The binder covered a surface of short helices and cysteine-bearing loops, where hydrophobic side chains lay among polar and charged ones. That surface belonged to a cysteine-rich VLP domain-containing protein from Eubacteriales, and the binder was a helical miniprotein of 91 residues.

Target sequence: MTKPICKRCLLRELDGTYFQSIYEYIQNLPEELKADPETYAARLAKCRACDHLVNGMCELCGCFVEVRAAKKKQRCAQSAEIW

Starting binder: SSFQEELQDMLFDPDEQREEFKKLRKEVKEMSEEEKKEKLEAIKDFIKMLREKIKEGELPKIAELYVANLENAKPNMQIVLAEHLAKMLQQ

Co-folded model of the target and the binder:
């Protein structure tokens, strides 16, 4: 029996225990390396609409998007035009 | 433990391993069908082992999502995810 799969779901939309540890990780990132809150929210909105997002992970880069999108200099693994 | 924390950090944001992920995707695309068949067969046992380790508390909780993605992925992506995770486990 396979575990449930949530397509186009962020970690925060799954079990809260997954998100809590990733939230702490993001909060400990140096502030100068973080995207501003408006940019972060805009990036996550695009990832949440993306067919490559499964259980919070982008299948193109193998990264949890809530972490990748929080880094100011990172860009979407599919295309820098997306975000 | 230290191992679980290191694995969790790699699973959260594998910056350097991101380039390895891209290389694996390309390599798998170019694999022969015979090699893919052998790897897919081995992946069934790999998933079983991973689920036992998770049940025994030997892997971080976030690994549950990685393993779920691995089990339900299309064949080429199963090989990529399995190879990538195996490399992280060997560190």
């Amino acid at each position: 029996m396979t575990k449930p799969i949530c397509k186009r779901c962020l970690l925060r939309e799954l079990d809260g225990t997954y998100f809590q540890s990733i939230y702490e990780y993001i909060q400990n990132l140096p502030e100068e390396l973080k995207a501003d809150p408006e940019t972060y929210a805009a990036r996550l909105a695009k990832c949440r609409a993306c067919d490559h997002l499964v259980n919070g992970m982008c299948e193109l880069c193998g990264c949890f998007v809530e972490v990748r999108a929080a880094k100011k200099k990172q860009r979407c693994a599919q295309s820098a035009e997306i975000w | 433990s230290s191992f679980q924390e290191e694995l969790q950090d790699m699973l959260f944001d594998p910056d350097e391993q991101r380039e390895e992920f891209k290389k694996l995707r390309k390599e798998v695309k170019e694999m022969s069908e015979e090699e893919k068949k052998e790897k897919l067969e081995a992946i069934k046992d790999f998933i079983k082992m991973l689920r036992e380790k998770i049940k025994e508390g030997e892997l971080p909780k976030i690994a549950e999502l990685y393993v779920a993605n691995l089990e339900n992925a299309k064949p080429n992506m199963q090989i990529v995810l399995a190879e990538h995770l195996a490399k992280m486990l060997q560190q």

All structures, and the effect of every substitution, were computed rather than measured. Each variant was made from the best design so far, called the parent sequence, and compared with it.

The first variant combined P14A and E64M. Binder P14, in helix 2, had rested against target C63, while E64, in helix 4, had hydrogen-bonded to target Y18. The pair seemed to diminish predicted affinity sharply. The binder could no longer be placed reliably on the target, and this variant alone could not say which substitution was responsible.

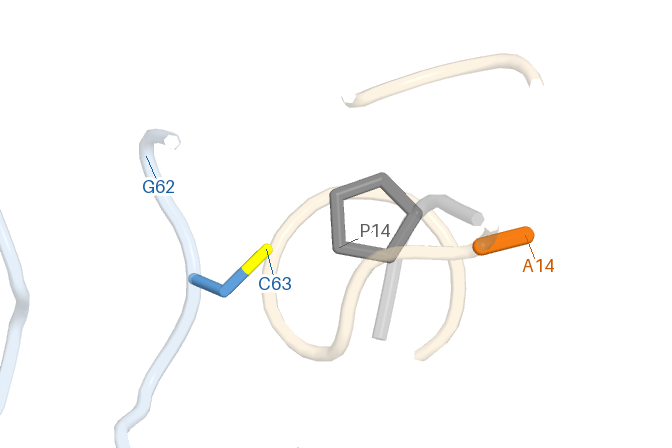
P14A overlaid on the parent's pose near target G62 and C63, with the old side chain gray, the new one orange and target residues blue. Each close-up shows one of several predicted models, with close polar atoms joined by dashes; only those that persist from model to model count as bonds in the text.

R25W replaced a helix 2 arginine that had grazed target E59 and L60. I read it as a loss for predicted binding. The tryptophan found no stable contact, and binder R18 left target C61, although binder M77 reached target E59. A bulky ring probably suited the acidic neighborhood less than a flexible, positive side chain.

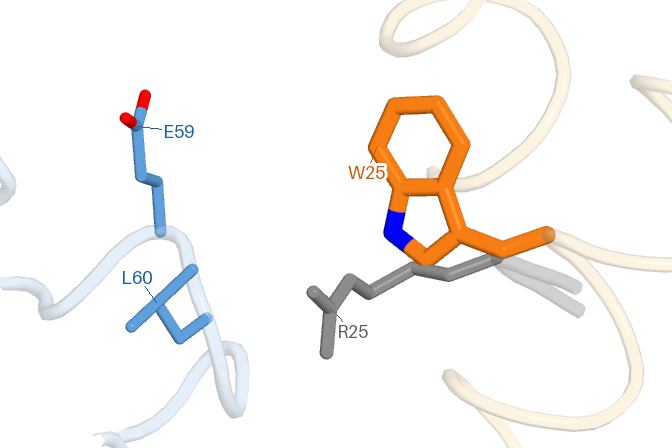
R25W beside target E59 and L60.

L81I, in helix 5, altered a leucine that had only brushed target M57. The prediction was a poorer binder than the parent sequence. Isoleucine made no lasting contact, while binder L11 and Q17 picked up target F64 and G62, respectively. These contacts did not explain the decline.

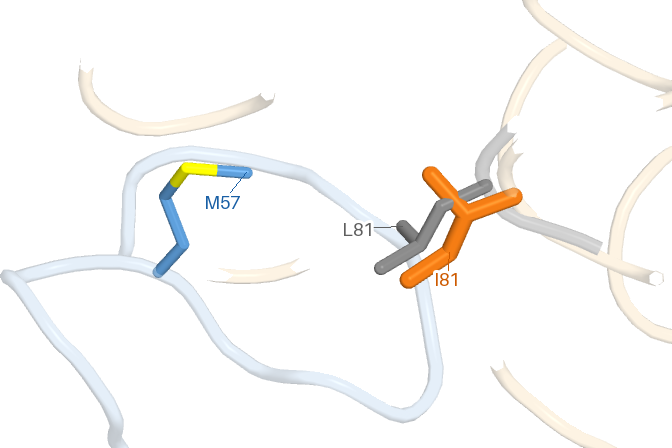
L81I beside target M57.

E64M was then tried alone, replacing the glutamate bonded to target Y18. It appeared to cut predicted affinity severely, again leaving no trustworthy binding geometry. This substitution was therefore damaging even without P14A, plausibly because methionine is a poor hydrogen-bond partner for a tyrosine hydroxyl.

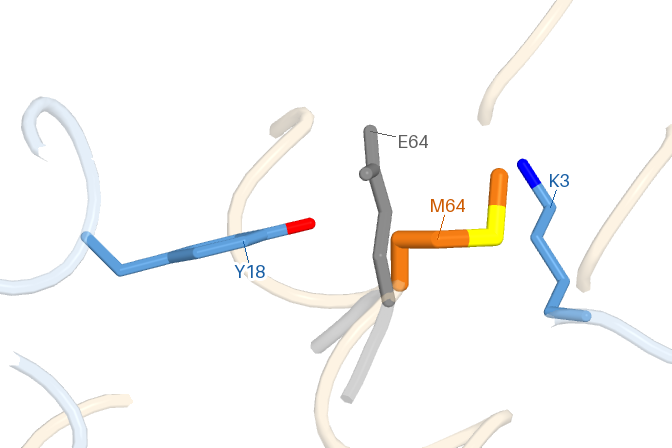
E64M overlaid on the parent's pose near target K3 and Y18.

R25L returned to the arginine at the edge of target E59 and L60. In the model, this was a loss for binding. Leucine did not settle against the target, and binder R18 again lost target C61, suggesting that a smaller hydrophobic group could not stand in for arginine either.

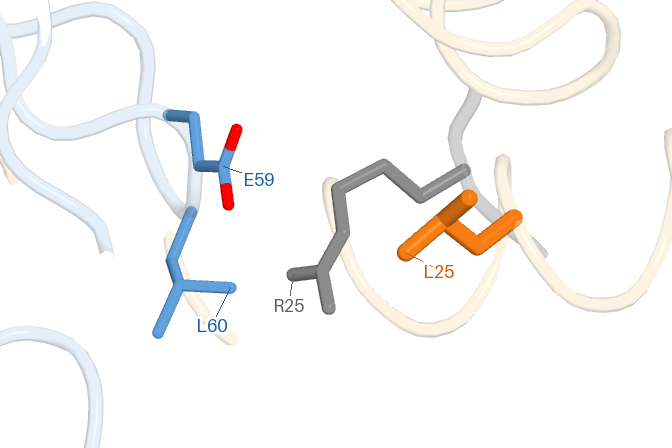
R25L beside target E59 and L60.

Y66I and E71R came together in helix 4, where the tyrosine had lain against target M57 and the glutamate against target T2. The result was predicted to bind far more poorly than the parent sequence. Neither new residue held a contact, and the binder shifted, gaining a salt bridge from its D15 to target R68 but losing packing on target Y18, I22 and C61. The two effects could not be separated.

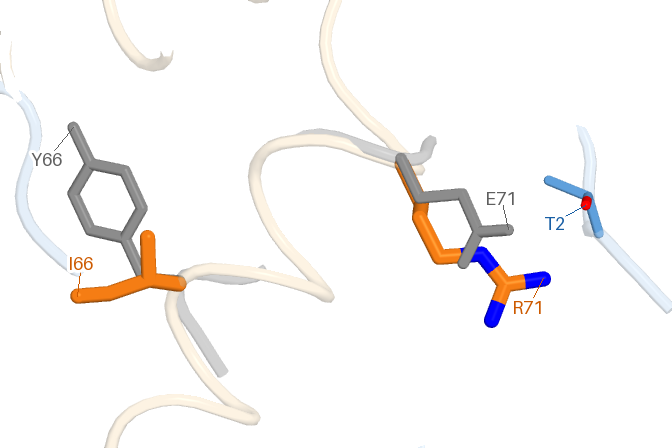
E71R and Y66I, with target T2 drawn and the old binder overlaid on the new pose.

R25K and E64K put lysines in place of the arginine near target E59 and L60 and the glutamate bonded to target Y18. Together they seemed to lower predicted affinity. The lysines only skimmed L60 and Y18, and binder R18 lost target C61. The setback was milder than with E64M, perhaps because position 64 stayed polar.

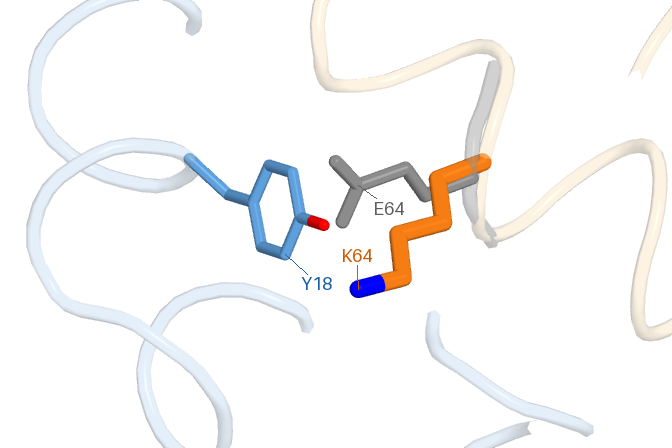
E64K beside target Y18.

The next variant paired R18E with K39R. Binder R18, in helix 2, had touched target C61 while sitting near the like-charged target R68; K39, in helix 3, had no regular partner on the target. I counted the pair as a gain for predicted binding, and both entered the parent sequence. E18 kept the C61 contact and formed a salt bridge with R68, binder M77 met target E59, and R39 stayed off the interface. Turning repulsion into attraction was the likely reason, although R18E was never tested alone.

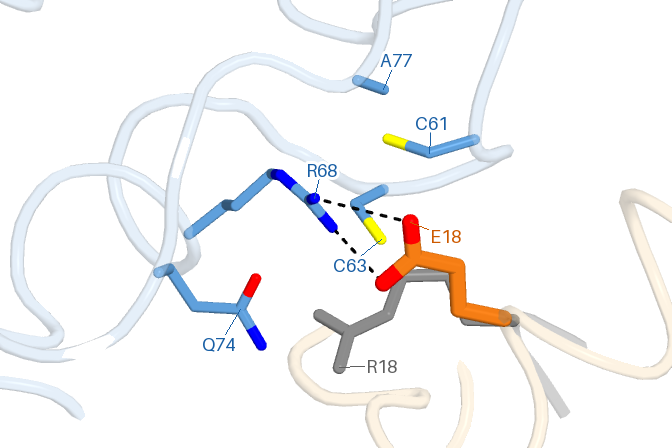
R18E among target C61, C63, R68, Q74 and A77.

N69H changed a helix 4 asparagine that had hydrogen-bonded to target N55 and the backbone of target V54, while packing against V54 and M57. This variant was expected to bind much more weakly than its parent. Histidine touched target V54 and E59 but made neither hydrogen bond, and binder I62 lost target L11 and F64. The ring probably could not reproduce the small amide's geometry.

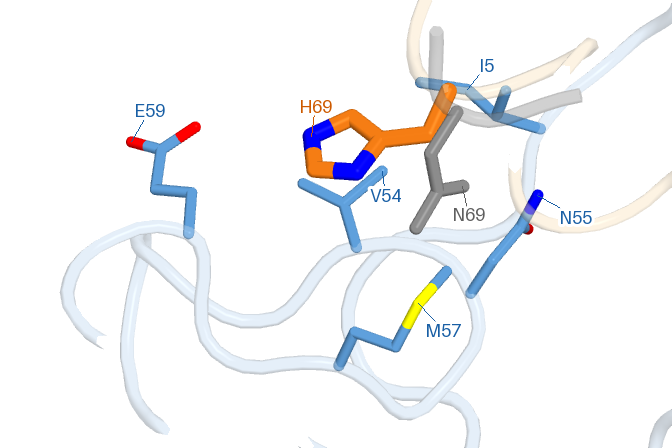
N69H among target I5, V54, N55, M57 and E59.

R25F removed an arginine that, in the current parent, lay against target L60 and hydrogen-bonded to its backbone. Predicted affinity fell steeply. Phenylalanine merely grazed target E59 and L60, and binder F21 lost L60 as well. The ring had no donor for the backbone bond, which may explain the cost.

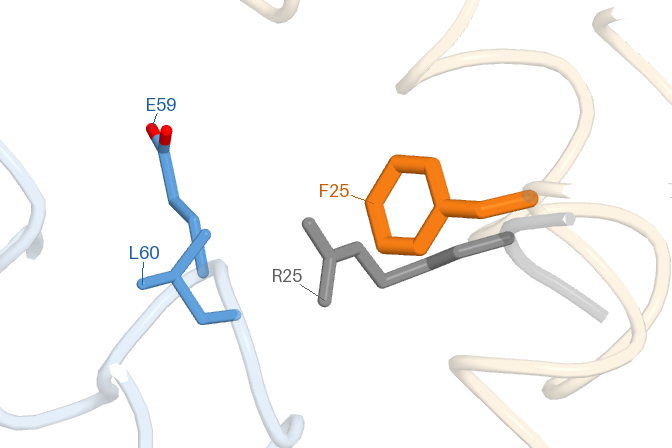
R25F beside target E59 and L60.

F12L trimmed a helix 1 side chain that had pressed against target S21, I22 and Y25. The model showed a gain for binding, and the substitution was carried forward. Leucine contacted target I22, Y25 and V67, while binder K61 reached target S21 and binder I62 reached target I22. The smaller hydrophobic group may have let helix 4 settle closer.

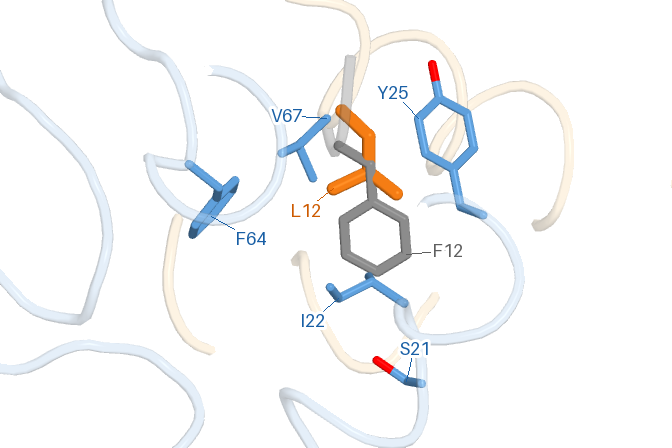
F12L among target S21, I22, Y25, F64 and V67.

I62K, in helix 4, replaced an isoleucine nestled among target L11, I22 and F64. The computed result was a far poorer binder than the parent sequence. Lysine lay against target Y18 instead, and binder K61 lost that tyrosine. The hydrophobic patch presumably could not accommodate a charge, which is costly to remove from water.

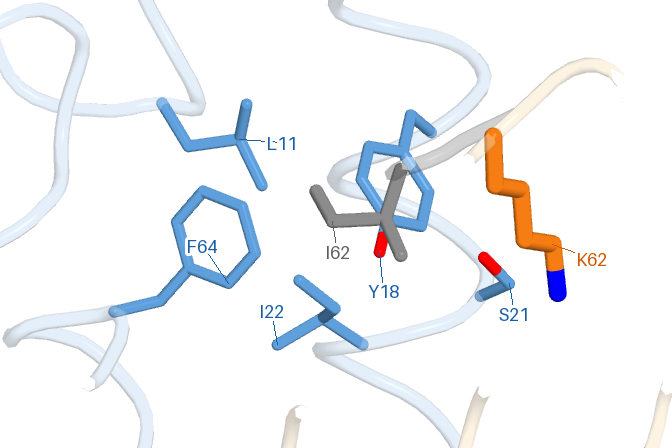
I62K among target L11, Y18, S21, I22 and F64.

E64I and E71K changed two helix 4 glutamates, the first bonded to and packed against target Y18, the second touching target T2. They appeared to reduce predicted affinity greatly. Both new residues made only glancing contact, and binder P14 lost target R68 and K71. Losing the Y18 hydrogen bond fitted the earlier results, but E71K could also have contributed.

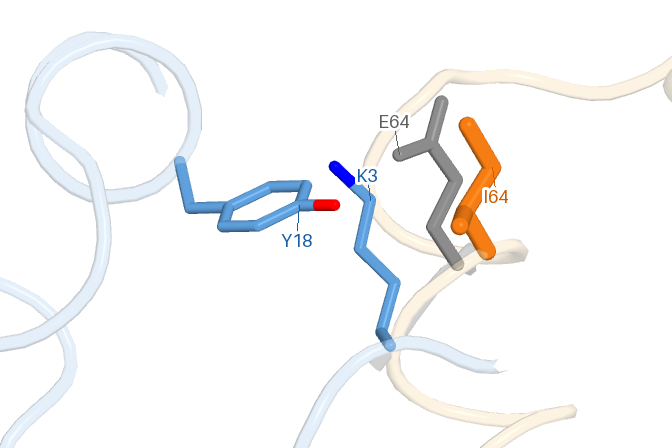
E64I near target K3 and Y18.

R51E reversed the charge of a helix 3 residue that had just reached target T2. I read it as a gain for predicted binding, and it joined the parent sequence. The glutamate only brushed target M1, so direct contacts offered little explanation. A longer-range attraction to the target's positive N-terminal region, including K3, was one possibility.

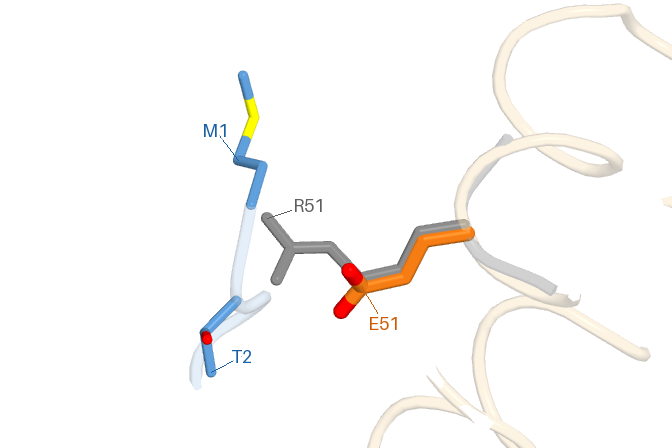
R51E near target M1 and T2.

N69F revisited the asparagine that bonded to target V54 and N55 and touched M57. It was predicted to make a much poorer binder. Phenylalanine kept the packing against V54 and M57 but lost both hydrogen bonds. As with histidine, packing apparently could not replace well-placed polar groups.

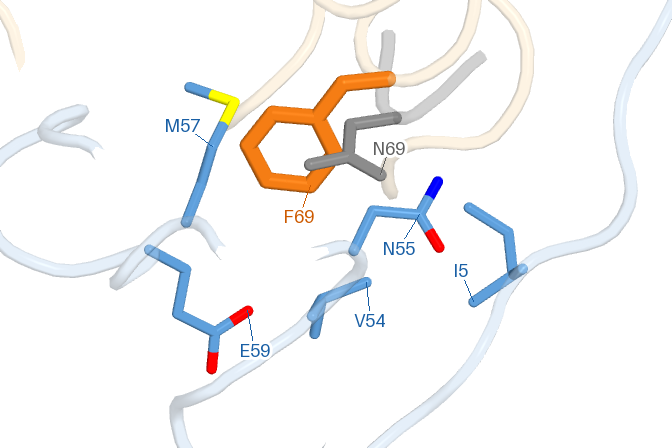
N69F among target I5, V54, N55, M57 and E59.

I62R exchanged the isoleucine lying against target L11, I22 and F64. It seemed to weaken predicted affinity drastically. Like lysine, arginine ended up against target Y18, and binder K61 lost target Y18 and S21. This again suggested that the patch needed a nonpolar partner.

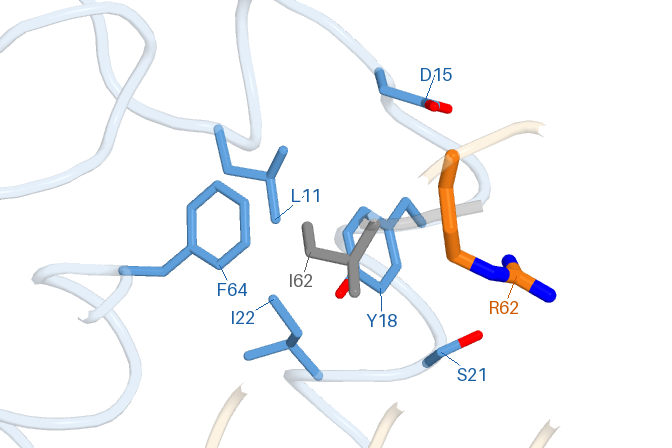
I62R among target L11, Y18, S21, I22 and F64.

The best design carried F12L, R18E, K39R and R51E. It had a confidently modelled interface and was predicted to bind far better than the starting binder.

Final binder: SSFQEELQDMLLDPDEQEEEFKKLRKEVKEMSEEEKKERLEAIKDFIKMLEEKIKEGELPKIAELYVANLENAKPNMQIVLAEHLAKMLQQ

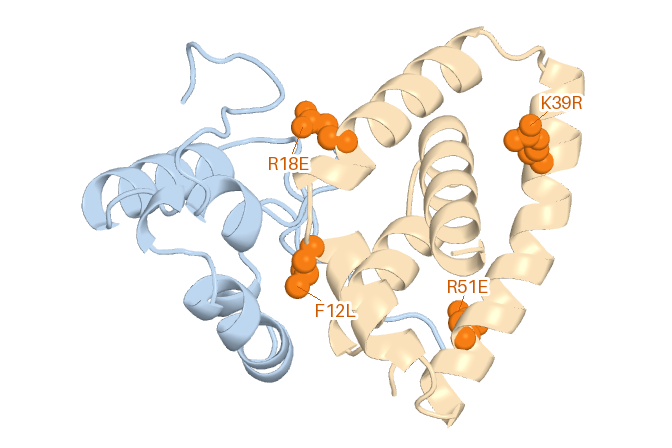
The final complex, with the target pale blue, the binder pale orange and the side chains that differ from the start as orange spheres.

The predictions favored an interface carried largely by binder helix 4. It had a hydrophobic isoleucine at 62 against target L11, I22 and F64, a glutamate at 64 to hydrogen-bond with target Y18, and an asparagine at 69 to bond with target V54 and N55. Elsewhere on the binder, they favored leucine over phenylalanine at 12, arginine at 25 beside the target L60 backbone, and acidic residues at 51 and probably at 18, opposite target R68. Binder F21 and L65 also packed broadly but were never varied.

The changes to avoid, on these predictions, were a positive charge at 62, rings at 69, hydrophobic replacements at 25 or 64, isoleucine at 81, and Y66I together with E71R. Overall, the model rewarded keeping hydrogen bonds in place, fitting nonpolar side chains to nonpolar patches, and facing the target's positive groups with negative ones.